User: The target is the bacterial small ribosomal subunit protein bS16.

Target sequence: MERIRLQRFGRCHQPFYAIVVANKKSKRDGKCIERLGYYNPFAAGSEKTINLNIERYQYWFEKGAQPSDKAKYLFKLAKKTLRTENESQ

Starting nanobody, numbered sequentially: DVQLVESGGGLVQAGGSLGLSCAASGTISKDYNAGWYRQAPGKQREMVATSLVIIGTGYADSAKGRFTISRDNAKNTVYLQMNSLKPEDTAVYYCNYRKISRYYGSEEYWGQGTQVTVSS

In silico complex, binder last:
Amino acid sequence: MERIRLQRFGRCHQPFYAIVVANKKSKRDGKCIERLGYYNPFAAGSEKTINLNIERYQYWFEKGAQPSDKAKYLFKLAKKTLRTENESQ
Amino acid sequence: DVQLVESGGGLVQAGGSLGLSCAASGTISKDYNAGWYRQAPGKQREMVATSLVIIGTGYADSAKGRFTISRDNAKNTVYLQMNSLKPEDTAVYYCNYRKISRYYGSEEYWGQGTQVTVSS
Repeated sequence: MERIRLQRFGRCHQPFYAIVVANKKSKRDGKCIERLGYYNPFAAGSEKTINLNIERYQYWFEKGAQPSDKAKYLFKLAKKTLRTENESQ
Repeated sequence: DVQLVESGGGLVQAGGSLGLSCAASGTISKDYNAGWYRQAPGKQREMVATSLVIIGTGYADSAKGRFTISRDNAKNTVYLQMNSLKPEDTAVYYCNYRKISRYYGSEEYWGQGTQVTVSS
């Protein structure tokens, strides 16, 4: 069964995480079915901290992909920040 | 608007300890990534310790085992406990907060810095 998880990239001092759909067996090599976005805790300037395709996340979730706790939390944050910014116009 | 005020810096002998704090005016939610950075004269600013949402704490190799980052949400304060200090730890220490956002221009806040000087 497919999973939605974080995959670490980046330098040892500034980690960068892709949010990916992967087969359960492929967690060792980083090969993934689809990249849904990223989490960059060190984003600067015009960079986003979270870039997540909400629609593709929901599509895979509805197909039975199992999100990790970290992916679930990032999904909630992504939706929360979108709502807050929309409300302020 | 968030303003960050560092305190706790000073002069300390090698082998000593120093506790830094960074108080925020305004709301620090659990949705901010926090960190401590330092800059020695003539060098680039470098990460020392981080407290990242969902990732947890991280430390530079030079800080591992000696420094501890922590948070107190009730006081809107982030701490850096520095033990076994060495002369090479001499630098201006900055706290950093970065808001988690899906839009352009991540909100990032820096303190004014606090000087730490470690004498041999």

All structures and outcomes here are model predictions, untested by experiment.

Is the V53P/I54G/G105A mutant better, worse, or the same as the starting nanobody at binding the target?

Reply: Worse, by prediction. Binder V53 has a backbone hydrogen bond to target Y39, and binder I54 nestles among target Y39, K70, Y73 and L74. Glycine removes that CDR2 side chain, but the mutant cannot be placed reliably, so the cause is uncertain.

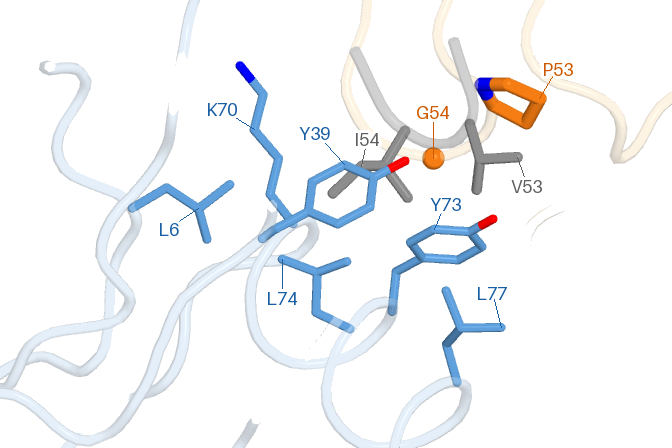
I54G and V53P near target Y39, K70 and Y73, with old side chains gray, new ones orange and target residues blue. Throughout, dashed lines are the polar contacts of just the one model drawn; the text counts only contacts that most of the models share.

User: Relative to the running best, is I54Y/R102W/Y103H a tighter or looser binder?

Reply: Looser, the model predicts. In CDR3, R102 lies against target I50 and A78, and Y103 against target L82 and E85. The new rings may fit poorly, though no dependable pose shows how.

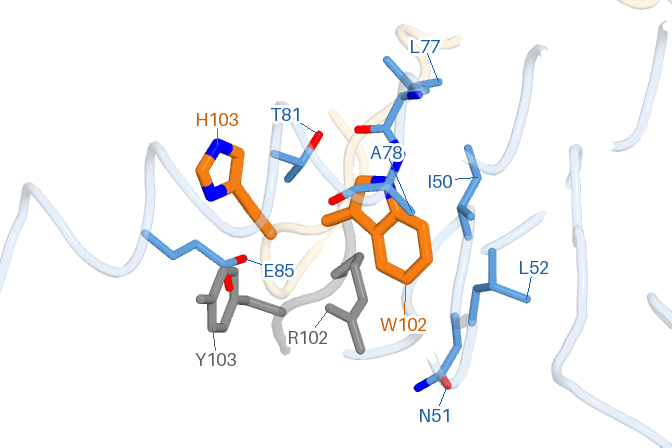
R102W and Y103H near target I50, A78 and E85.

User: Suppose R98Y/R102Y/Y103D were introduced. What would happen to binding?

Reply: It is predicted to weaken. Both binder arginines hydrogen-bond to the target's backbone, and aspartate at 103 could bring a negative charge near target E85. The mutant's placement is too uncertain to separate these effects.

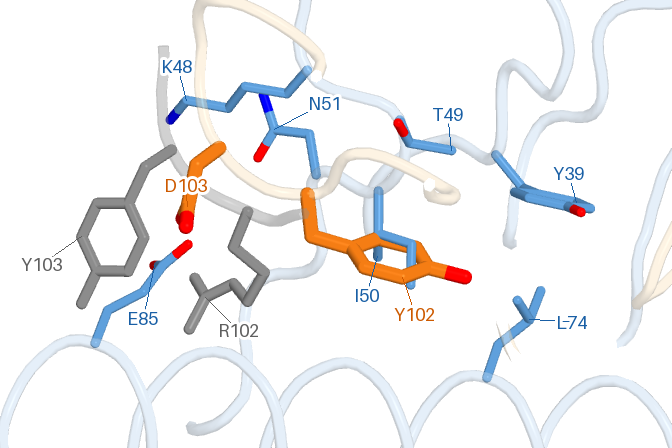
R102Y and Y103D, overlaid on the earlier pose, near target I50 and E85.

User: Tell me whether V53P alone leaves binding better or worse.

Reply: Worse, as modelled, with no trustworthy pose. Proline restricts the backbone and lacks an amide hydrogen, so in this setting it may disturb valine's backbone bond to target Y39 and its contact with target Y73.

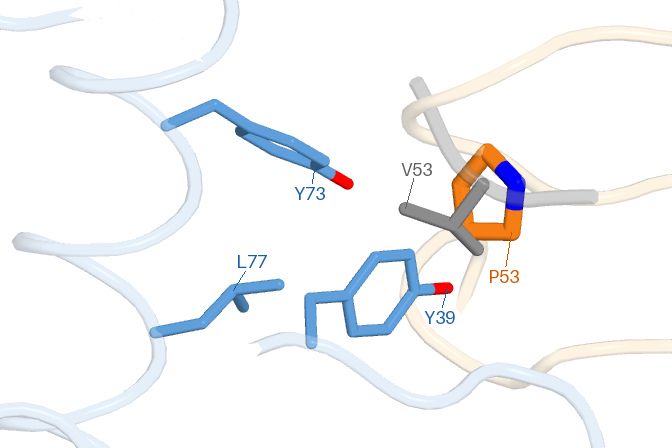
V53P near target Y39, Y73 and L77.

User: Should T50S/L52F/R98K/I100W go into the affinity-maturation round?

Reply: No; it is predicted to undermine binding. Binder T50, L52 and R98 all touch target F42, while binder I100 meets target I50 and L77. The larger rings may crowd these sites, but the new contacts are unresolved.

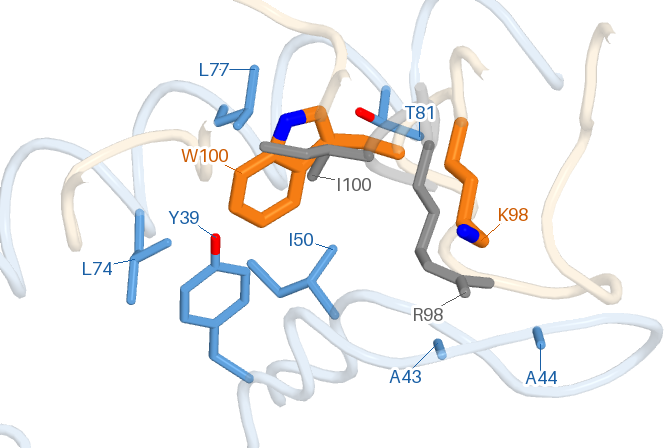
I100W and R98K near target A43, I50 and L77.

User: After R98Y alone, how well does the nanobody bind?

Reply: Less well, by prediction. Arginine reaches across target F42 and hydrogen-bonds to the backbone of target P41 and A43. A rigid tyrosine may not suit that loop, although the model settles on no pose.

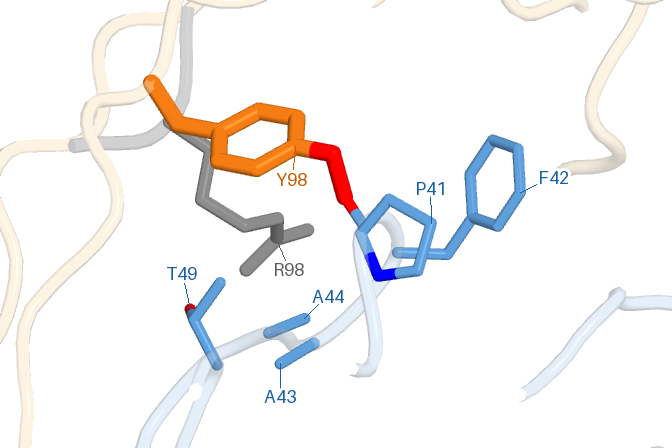
R98Y near target P41, F42 and A43.

User: Is V53L/I54V/S101V/Y103V better, worse, or the same as the running best?

Reply: Predicted better, so it becomes the running best. Binder L53 keeps the backbone bond to target Y39 and reaches target L77, while V54 retains isoleucine's partners. Binder V101 trades serine's hydrogen bonds for contact with target T84, and V103 stays against target E85. Compact nonpolar groups may suit these helical surfaces, but no replacement can be credited alone.

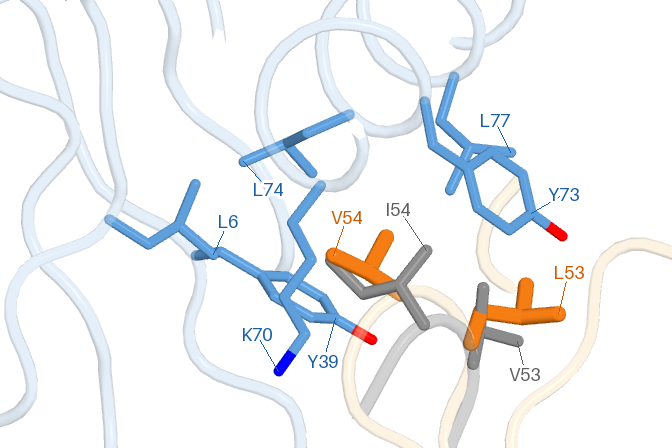
I54V and V53L near target Y39, Y73 and L77.

User: Is L52A/V54T/I55V tighter or looser than the running best?

Reply: Much looser, by prediction, with no reliable placement. Binder L52 covers target P41 and F42, while V54 and I55 share target Y39. Smaller or more polar side chains plausibly weaken this hydrophobic cluster.

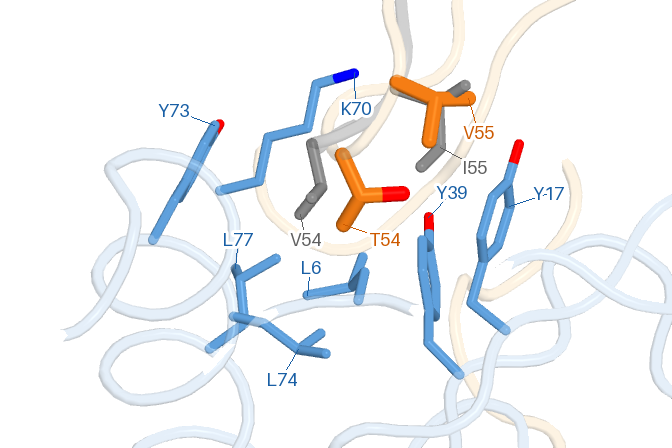
V54T and I55V, overlaid on the earlier pose, near target Y17, Y39 and Y73.

User: What would T50F/L53P/R102G do to binding?

Reply: It is predicted to improve, and all three carry forward. Binder T50 and R102 have no consistent contacts in the preceding design. Now F50 lies against target R8, P15 and F42, while P53 and G102 only graze the target. The pose shifts: binder M47 gains target F42, and I55 gains a backbone bond to target K70. The ring's added coverage may help, and proline at 53 is tolerated in this changed context.

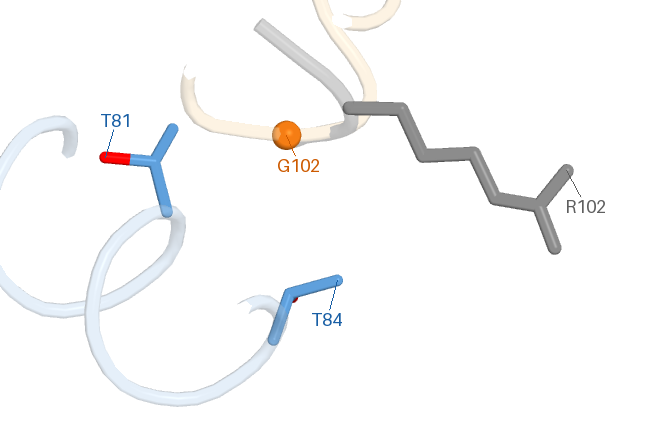
R102G near target T81 and T84.

User: Does V54D/I55V/R98M/V101R leave binding better or worse?

Reply: Far worse, as computed. Binder D54 keeps target K70 but loses Y73, and V55 loses target L6, Y73 and L74. Binder M98 keeps target F42 without arginine's hydrogen bond, and R101 only brushes the target. The thinner hydrophobic contact in CDR2 is a plausible cause.

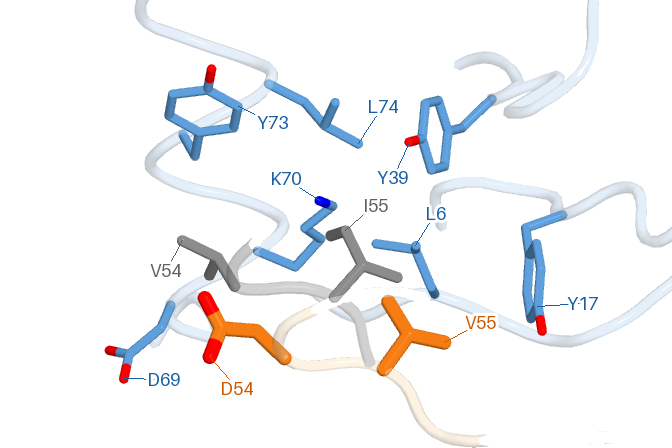
I55V and V54D near target L6, K70, Y73 and L74.

User: Should L52F/Y104H go into the maturation round?

Reply: No; predicted binding drops sharply. Binder L52 fits among target Y17, P41 and F42, and Y104 lies along target S46, E47 and K48. Phenylalanine may crowd the first site or histidine cover the second poorly; no credible pose distinguishes them.

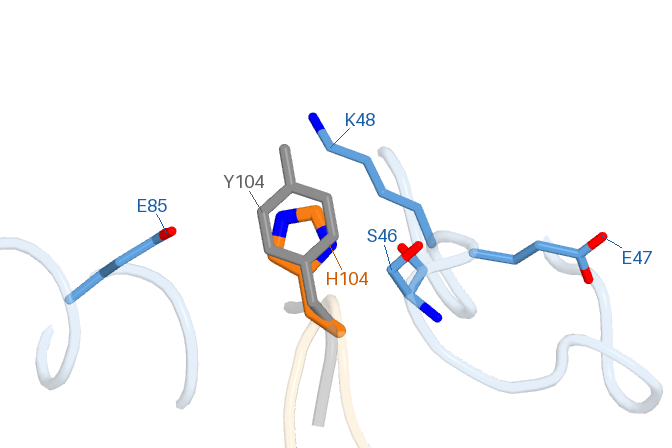
Y104H near target S46, E47 and K48.

User: After F50W, how well does it bind?

Reply: Better, the model predicts, making this the running best. Tryptophan keeps phenylalanine's contacts with target R8, P15 and F42 and adds H13 and Q14. Binder M47 and L52 also gain contacts. The broader ring probably covers this patch more fully.

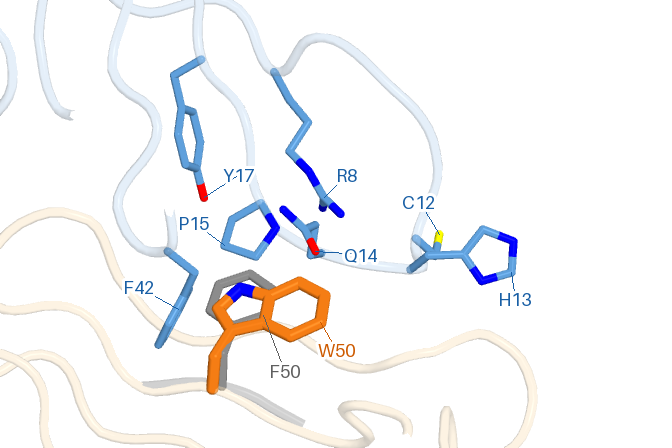
F50W near target H13, Q14, P15 and F42.

User: Is W50T/V103Y better, worse, or the same?

Reply: Far worse, by prediction, with an unresolved pose. Threonine gives up the ring against target P15 and F42. Tyrosine may also disturb binder V103's fit, which now includes backbone pairing with target T49.

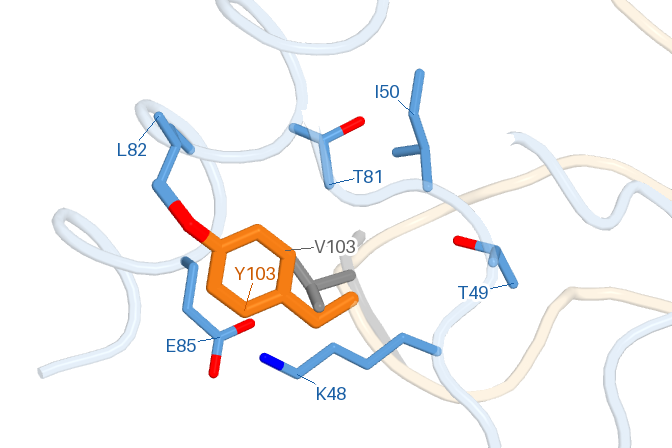
V103Y near target T49, T81 and E85.

User: Is R98L/G105S tighter or looser?

Reply: Tighter, as modelled, and both replacements carry forward. Binder L98 stays against target F42 without arginine's hydrogen bonds, so nonpolar contact apparently suffices here. Binder S105, like glycine, only skims target T49. Elsewhere, binder I100 gains target P41, and V101 a backbone bond to target T84. The replacements' separate shares are unknown.

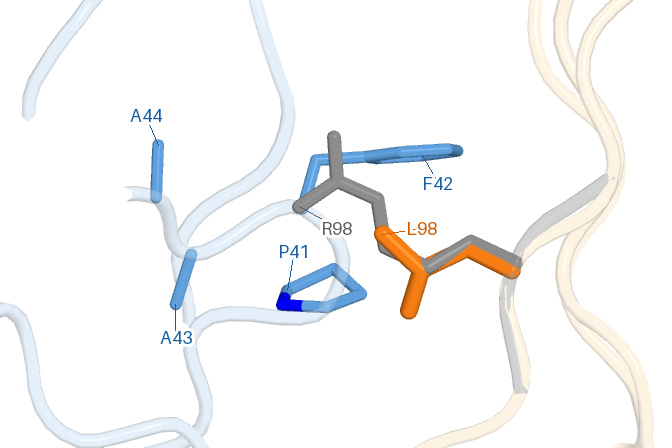
R98L near target P41, F42 and A43.

User: Suppose V54D/I55W were introduced. What happens?

Reply: Predicted binding weakens greatly, and no convincing pose emerges. Binder V54 rests against target K70 and Y73, while I55 sits among those two and target L6, Y17 and L74. A charge and a bulky ring may both disrupt this largely hydrophobic patch.

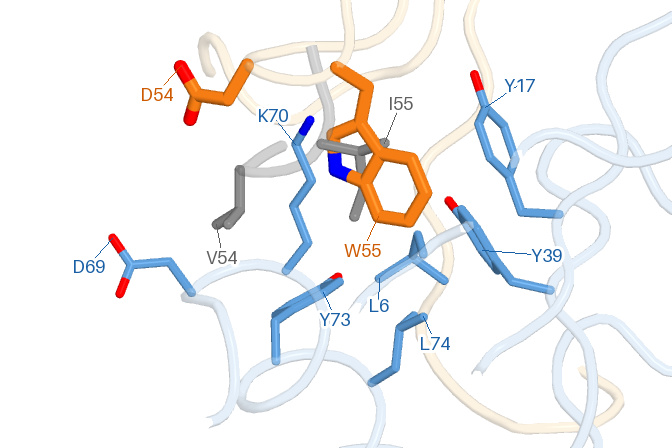
I55W and V54D near target Y17, K70, Y73 and L74.

User: Does K30S/W50F/E108Q leave binding better or worse?

Reply: Neither; predicted binding is about equal, so the running best stays. Binder positions 30 and 108 have no lasting target contact before or after. F50 keeps target P15 and F42 and exchanges Q14 for R8, suggesting that either ring can serve in this combination.

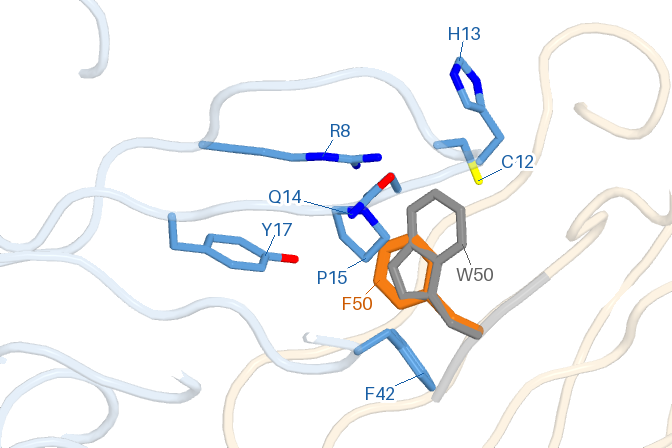
W50F near target R8, Q14, P15 and F42.

User: Should L52F/V101T/Y104E go into the maturation round?

Reply: No; binding is expected to suffer badly. Phenylalanine may overfill binder L52's site among target P15, Y17, P41 and F42. Glutamate replaces a ring beside target E47 and could be repelled. Without a dependable pose, the fate of binder V101's bond to target T84 is unknown.

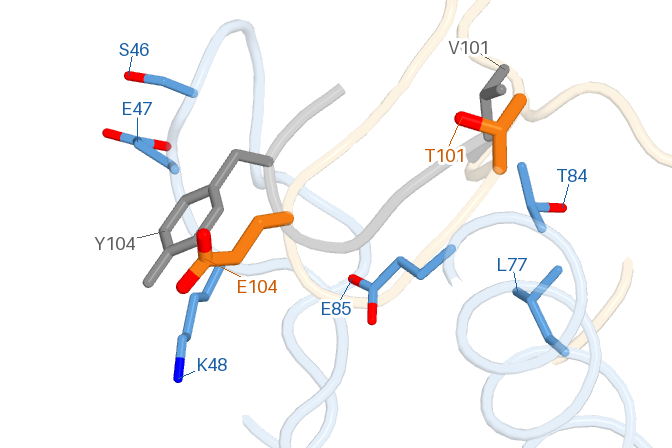
Y104E and V101T near target E47, K48 and T84.

User: After L52A/V54G/G102R/V103Y, how well does it bind?

Reply: Much less well, by prediction. Binder A52 and G54 keep only faint contacts, and R102 merely brushes the target. Binder Y103 finds target A78 and L82, but positions 102 and 103 lose their backbone bonds to target T49. The new contacts apparently cannot offset these losses.

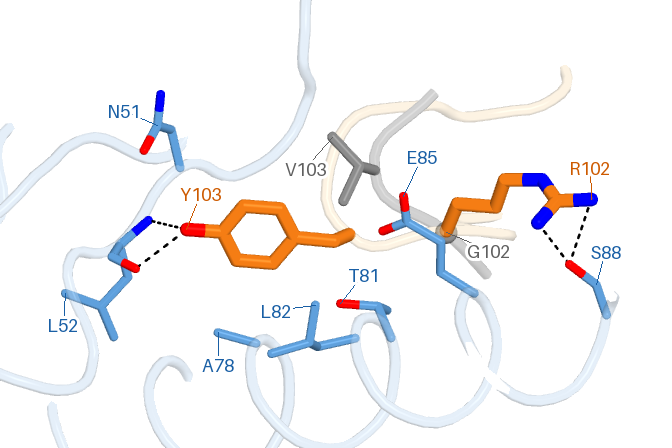
V103Y and G102R near target A78, T81 and L82.

User: Which design is best overall, and what does this target want?

Reply: The best is the R98L/G105S mutant, which differs from the start by T50W/V53P/I54V/R98L/S101V/R102G/Y103V/G105S. Its predicted binding is far better than the start's, with moderate confidence in the interface.

Final sequence: DVQLVESGGGLVQAGGSLGLSCAASGTISKDYNAGWYRQAPGKQREMVAWSLPVIGTGYADSAKGRFTISRDNAKNTVYLQMNSLKPEDTAVYYCNYLKIVGVYSSEEYWGQGTQVTVSS

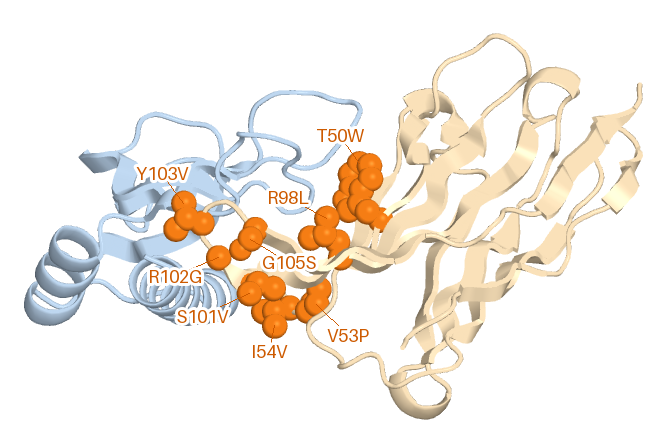
The final complex, target pale blue and binder pale orange, with side chains that differ from the start as orange spheres.

The predictions favor hydrophobic coverage around target P15, P41 and F42: tryptophan or phenylalanine at binder position 50, and leucine at 52 and 98. They favor branched aliphatic side chains at binder 54 and 55, against target K70 and Y73, with I55 also reaching target L6, Y17 and L74.

In CDR3, they favor binder I100 against target Y39 and L77, compact residues at 101 to 103 making backbone bonds to target T84 and T49, and tyrosine at 104 along target S46 to K48.

They disfavor tyrosine at binder 98, and proline at 53 on its own in the starting design. Combinations that resize binder 52 or 55, put glycine or aspartate at 54, or replace Y104 also fare poorly, though none of those replacements is assessed alone.